# Minibinder swaps against a molybdopterin synthase subunit

The target is the molybdopterin synthase catalytic subunit from Botrimarina.

Target sequence: MSDSAISVQLVTGPIGPSRPLLACDAGAVLLFEGIVRPTENGEPLDALDYEAYEPLTTRELQRLANRTLTDFGLIAMRVEHSVGCVAAGQVSFRLIVAAAHRAEAIGAIDRFINQMKQSIPLWKMPVYRLSND

Starting minibinder: QSFKELFREAFDKLTSGSGSKREKIKEFIAFFAEFYEYIEEEEEEGDDEELEELEEEFRKFVREFKEIMGLY

Structure prediction before any mutation:
């Protein structure tokens, strides 16, 4: 079992079942999941196709996780994000944080997600249900 | 003209030009590839100060592109 406080992984396709964040003296463990919705901009959606630019996407996510862990005093973090095609209803992003108290964990999740959406070279392209013309 | 200025001019031209969202994303991926090759050369040479500045510029370009295109 790894002793690393931070784990960052890009996963081809949907993210599999969650497993516990182990080996921490946490008073709070929070989990956030991003799930692909069946609509995008009011249109039926079959999938989201996530694009990344490796190795820079992983590098920037690792740097962001390091800053987040340090700034909020977290015990551990696990970051998983899909690349490639993820169907509606499947999980495309999972963030687990462990902290001594819930306030740090809540703040960390909120800030991490906002900064990831802004500055990580990772984005989604909708795959809409069949041509609508 | 510095590489910073050249990349800024290329970025501004890409984002202001006509074209579909998908075409602009393809062009931006090419822009990223060029910028990344430049960053990779600096990383191999070990100049930490210039590398940090370039990485900040890269993050700024990613952020601006996402804001302009409405990407997440």

All structures and binding changes here are computed predictions, and none has been confirmed by measurement.

## L71->V

The way I see it, L71->V is a non-event for predicted binding. Neither the starting design nor the mutant docks convincingly, so shortening this residue in the binder's C-terminal loop leaves no contacts to interpret. The starting design remains the incumbent.

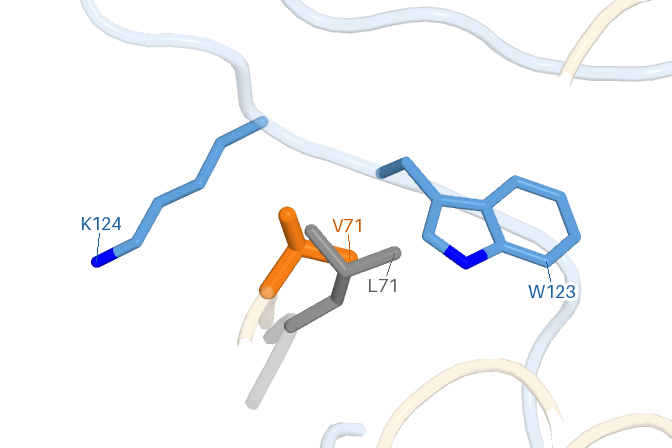
L71->V near target W123 and K124, with the old side chain gray, the new one orange and target residues blue. Throughout, dashed lines are the polar contacts of just the one model drawn; a bond that most other predictions lack is treated as absent in the text.

## Y72->L

For binding to the target, Y72->L is predicted to be beneficial, and the mutant becomes the incumbent. The binder now settles into a credible pose, with its terminal leucine grazing target K117 and Q118. So light a contact hardly explains the gain.

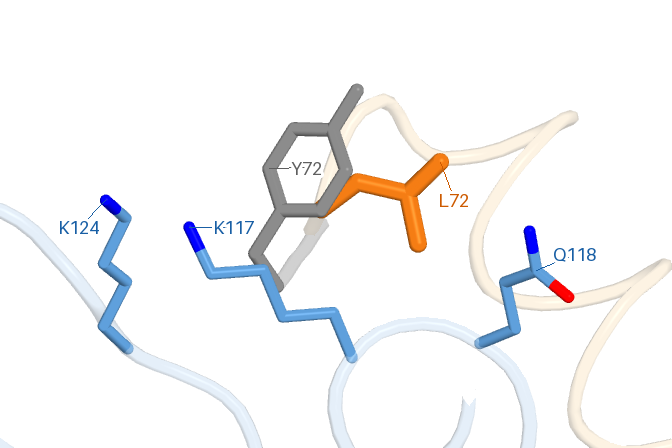
Y72->L with target K117, Q118 and K124.

## A33->I, Y36->Q and R63->Y

Together these swaps are a predicted regression from the incumbent, which stays. In the binder's second helix, A33 lies against target Y53, while Y36 rests on target L56 and R59 and hydrogen-bonds to the latter. In its third helix, R63 meets target Q118, partly through a backbone hydrogen bond. The mutant loses any reliable pose. Giving up the Y36 ring is a plausible cause, but the swaps cannot be separated.

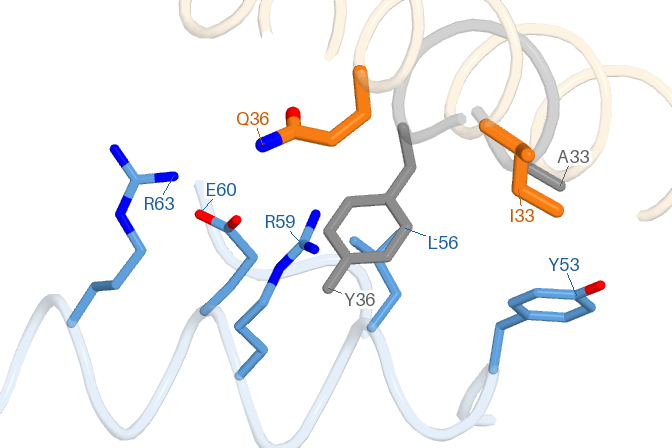
Y36->Q and A33->I with target Y53, L56, R59, E60 and R63.

## K21->Q, F28->M, I29->N and L71->M

I read this set as a large gain for predicted binding, and all four swaps enter the incumbent. Binder I29 offers only nonpolar contact to target Y53 and W123; N29 keeps Y53 and hydrogen-bonds to W123, as suits an amide beside an indole. Binder Q21 loosens the lysine's contact with target M125, M28 is no more engaged than F28, and M71 retains the leucine's contact with target W123.

Elsewhere, binder Y36 gains a hydrogen bond to target E60, and binder F58 and V62 reach target P121 and I120, respectively. N29 is an attractive explanation, but it is never tested alone.

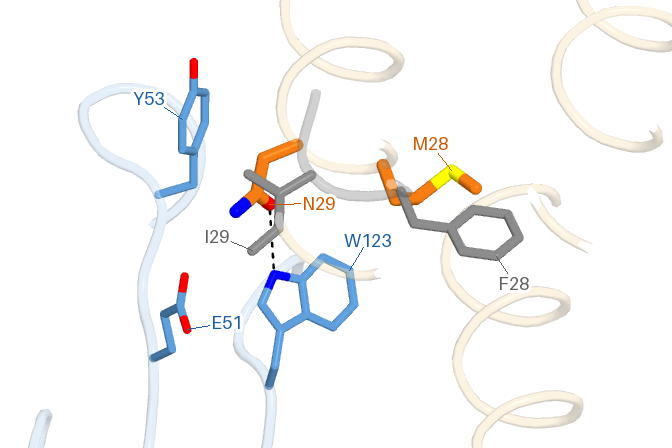
I29->N and F28->M with target E51, Y53 and W123.

## I25->F

For binding, I25->F is predicted to be strongly detrimental, so the incumbent stands. The isoleucine, in the binder's second helix, fits against target W123 and M125, whereas the phenylalanine only brushes target K124. The pose shifts, breaking the salt bridge from binder R22 to target D49 and the contact from binder Y36 to target E60. Binder R59 picks up target E60 and R63, without rescuing the mutant. I infer that the ring is too bulky here.

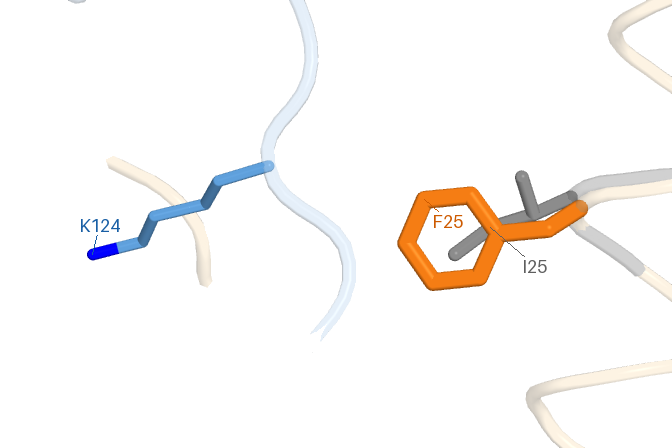
I25->F with target K124, the old binder laid onto the new pose.

## N29->A, A33->V, E40->L and E43->P

Against the incumbent, this mutant is a large predicted regression and is dropped. Binder A29 still touches target Y53 but cannot hydrogen-bond to W123, and V33 trades target Y53 for L56. Binder L40 forfeits a salt bridge to target R59, and P43 forfeits bridges to target R59 and R63. Binder F58 and V62 also slip off target P121. Lost polar pairing and a helix-disrupting proline are both reasonable suspects.

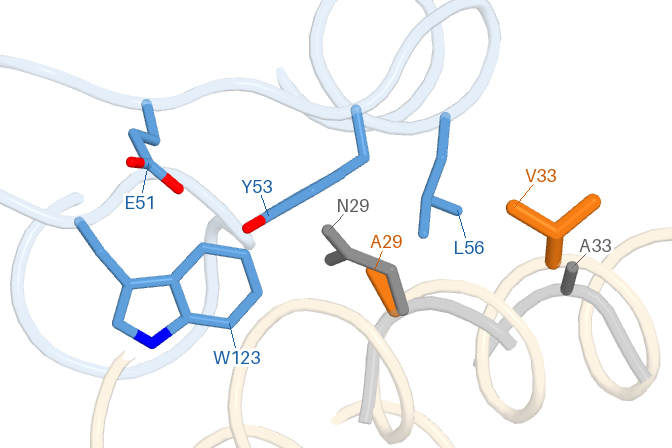
N29->A and A33->V with target E51, Y53, L56 and W123.

## E55->D, R59->K, F65->Y and L72->F

To my eye, these swaps are a heavy loss for predicted binding, and the incumbent holds. Binder D55 keeps the salt bridge to target R63 but loses the glutamate's packing there and sits near the like-charged target E60. Binder K59, like the arginine, touches target S119 and lies close to the positive target R67. Binder Y65 stays on target W123, while F72 adds target K117 and a backbone hydrogen bond to K124. Binder Y36 lets go of target E60. These modest changes do not clearly explain so large a loss.

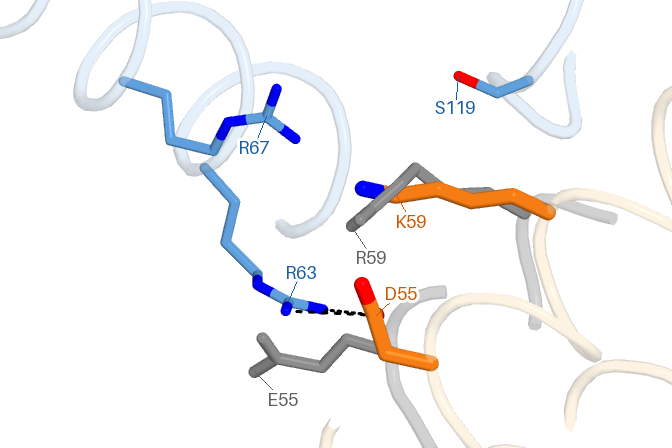
R59->K and E55->D with target R63, R67 and S119.

## F32->L, A33->G and V62->I

For binding, this combination is predicted to be beneficial, and all three swaps join the incumbent. Binder L32 keeps the phenylalanine's contact with target W123, and G33 retreats from target Y53. Binder I62 covers target S119, P121 and W123 as the valine does, but releases I120. Binder M28 now reaches W123 too, so smaller neighbours may let the helix close around the indole. The gain comes despite binder Y36 losing target E60 and binder E43 losing its bridge to target R59.

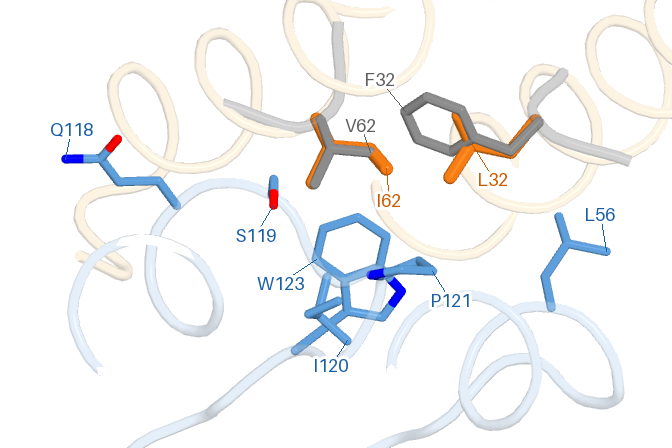
V62->I and F32->L with target L56, Q118, S119, I120, P121 and W123.

## Q21->M, L32->I, R59->W and I62->N

This mutant shows essentially no predicted change from the incumbent, which is kept. Binder M21 firms up the contact with target M125, and I32 moves from target W123 to Y53, L56 and P121. Binder W59 removes the repulsion with target R67, lying against it and hydrogen-bonding to target E60. Binder N62 gives up target P121 but hydrogen-bonds to the backbone of target S119. Gains and losses may simply cancel.

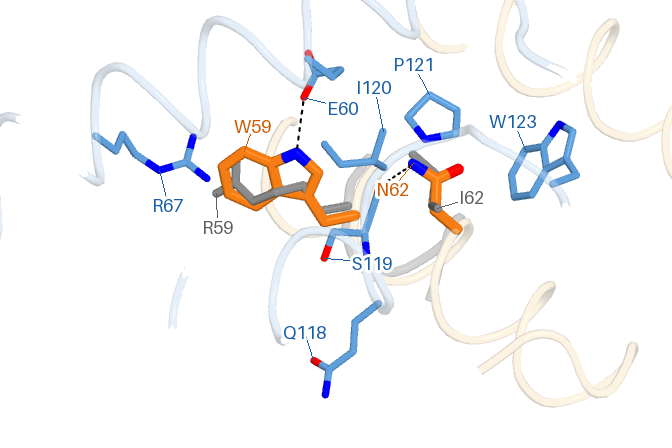
I62->N and R59->W with target E60, R67, Q118, S119, I120, P121 and W123.

## F65->L

As I see it, F65->L is a large loss for predicted binding, and it is not adopted. The phenylalanine, in the binder's third helix, rests against target W123; the leucine finds no lasting partner. Binder L32 also leaves W123, and the salt bridge to target R59 passes from binder E40 to E43. Hydrophobicity alone seems insufficient here, probably because leucine lacks the ring's reach and flat face.

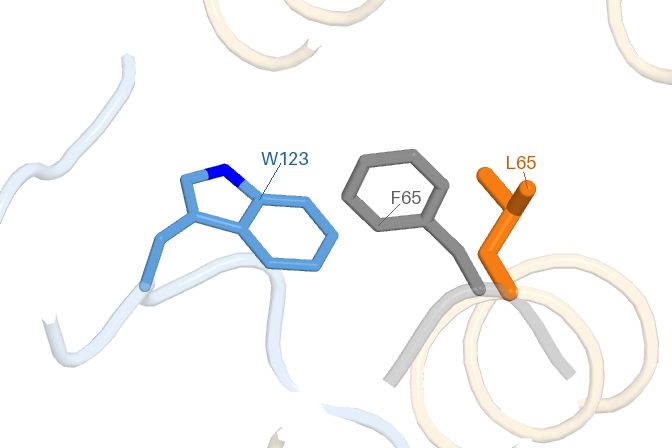
F65->L with target W123.

## F58->Q

For binding to the target, F58->Q is predicted to be neutral, leaving the incumbent in place. The binder's phenylalanine lies across target L56 and E60, and the glutamine merely skims them. Evidently this packing contributes little, perhaps because the patch is partly polar.

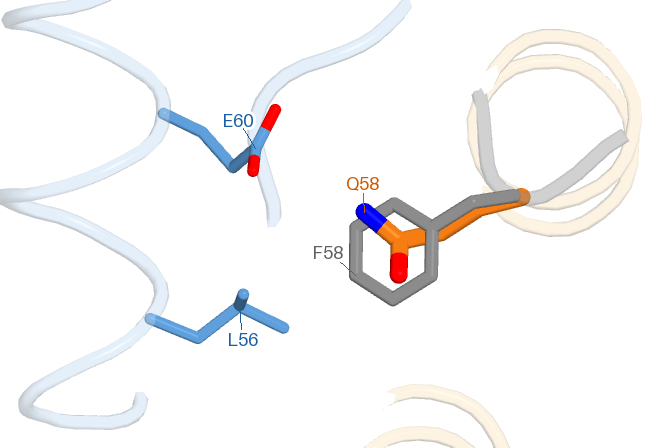
F58->Q with target L56 and E60.

## S2->R, I25->V and R59->Y

Compared with the incumbent, these swaps bring no real predicted change and are not kept. Binder position 2 stays clear of the target. Binder V25 holds target W123 but loses M125, so a smaller branched residue appears tolerable where phenylalanine is not. Binder Y59 keeps target S119, sheds the repulsion with target R67 and hydrogen-bonds to target E60. Binder L72 gains a backbone hydrogen bond to target K124.

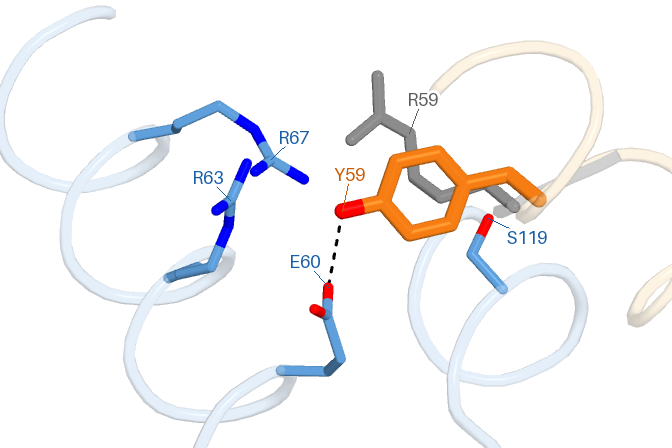
R59->Y with target E60, R63, R67 and S119.

## I25->V, E43->N and R59->Y

I take this set to be a non-event for predicted binding, so the incumbent stays. Binder V25 again keeps only target W123, and Y59 hydrogen-bonds to target R63 as well as E60. Binder E43 has no stable partner in the incumbent, nor does N43 in the mutant, which suggests that this charge is dispensable.

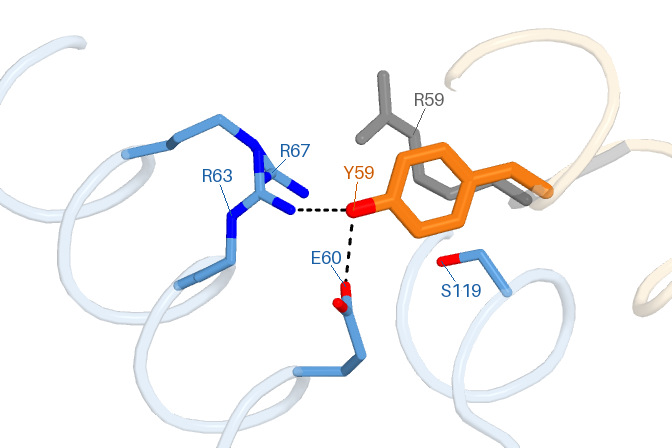
R59->Y with target E60, R63, R67 and S119.

## D12->N, I25->V and F58->Q

For binding, these swaps are predicted to be neutral, and none is carried forward. Position 12, in the binder's first helix, engages the target with neither side chain. Binder V25 gives up target M125, Q58 loosens from target L56 and E60, and L72 again bonds to target K124 through its backbone. Even together, the two trimmed contacts seem to cost little.

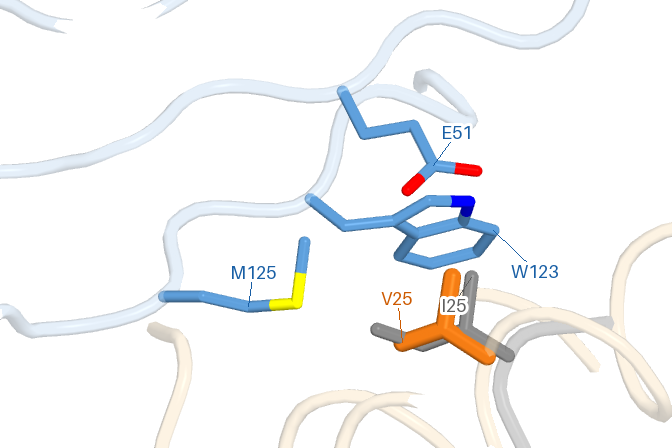
I25->V with target E51, W123 and M125.

## M71->F

M71->F is a predicted regression from the incumbent and is discarded. Both binder side chains touch target W123, but with the ring present, binder K66 loses its hydrogen bond to the backbone of target L122, and binder E40 its bridge to target R59. New contacts from binder L32 and Y36 do not compensate. The bulkier, stiffer ring probably nudges the binder out of register.

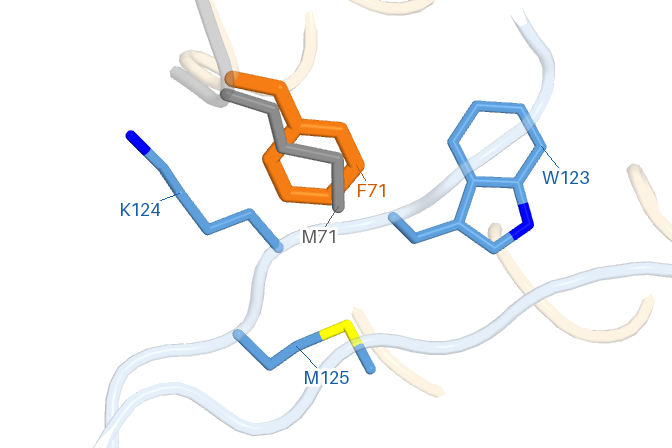
M71->F with target W123, K124 and M125.

## R59->Y

The way I see it, R59->Y alone is a non-event for predicted binding, and the incumbent remains. The binder's tyrosine keeps target S119, avoids the like charge of target R67 and hydrogen-bonds to target E60. The tidier chemistry buys nothing evident, so the repulsion is probably mild.

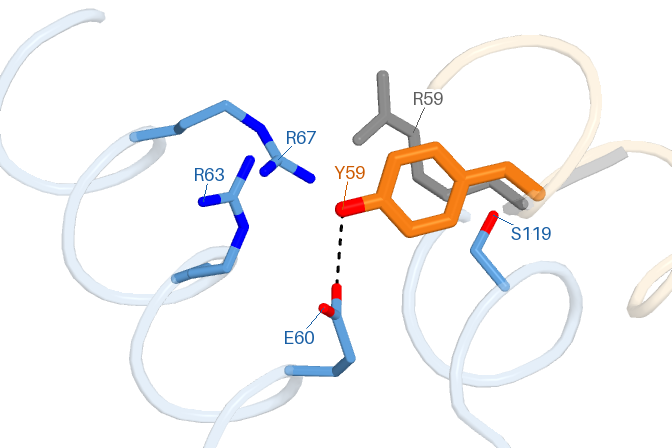
R59->Y with target E60, R63, R67 and S119.

## The final design and what the target wants

The best design carries K21->Q, F28->M, I29->N, F32->L, A33->G, V62->I, L71->M and Y72->L. It has a confidently modelled interface and is predicted to bind far better than the start.

Final sequence: QSFKELFREAFDKLTSGSGSQREKIKEMNAFLGEFYEYIEEEEEEGDDEELEELEEEFRKFIREFKEIMGML

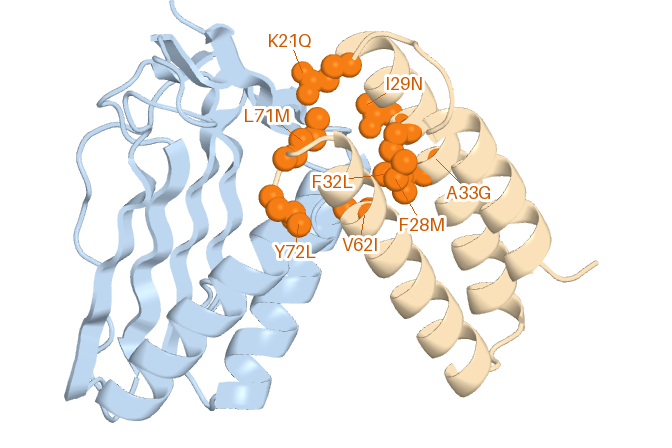
The whole final complex, with the target pale blue, the binder pale orange and side chains that differ from the start as orange spheres.

The predictions favor enclosing target W123 with binder I25, M28, L32, I62, F65 and M71. Single swaps give the clearest evidence, favoring a compact branched residue at 25, phenylalanine over leucine at 65, and methionine over phenylalanine at 71. Leucine is also preferred to tyrosine at 72.

Around that core, the favored design uses binder N29 to hydrogen-bond to target E51 and W123, and binder Y36 to cover target L56 and R59. Binder K66 bonds to the target backbone at K117, I120 and L122, and binder R63 meets Q118 backbone to backbone. Binder R22, E40 and E55 form salt bridges with target D49, R59 and R63, respectively, though none is tested alone.

Binder positions 58 and 59 look permissive. What the predictions discourage is crowding target W123 with phenylalanine at 25 or 71, withdrawing the ring at 65 and, less certainly, stripping the second helix of its polar contacts or enlarging position 33.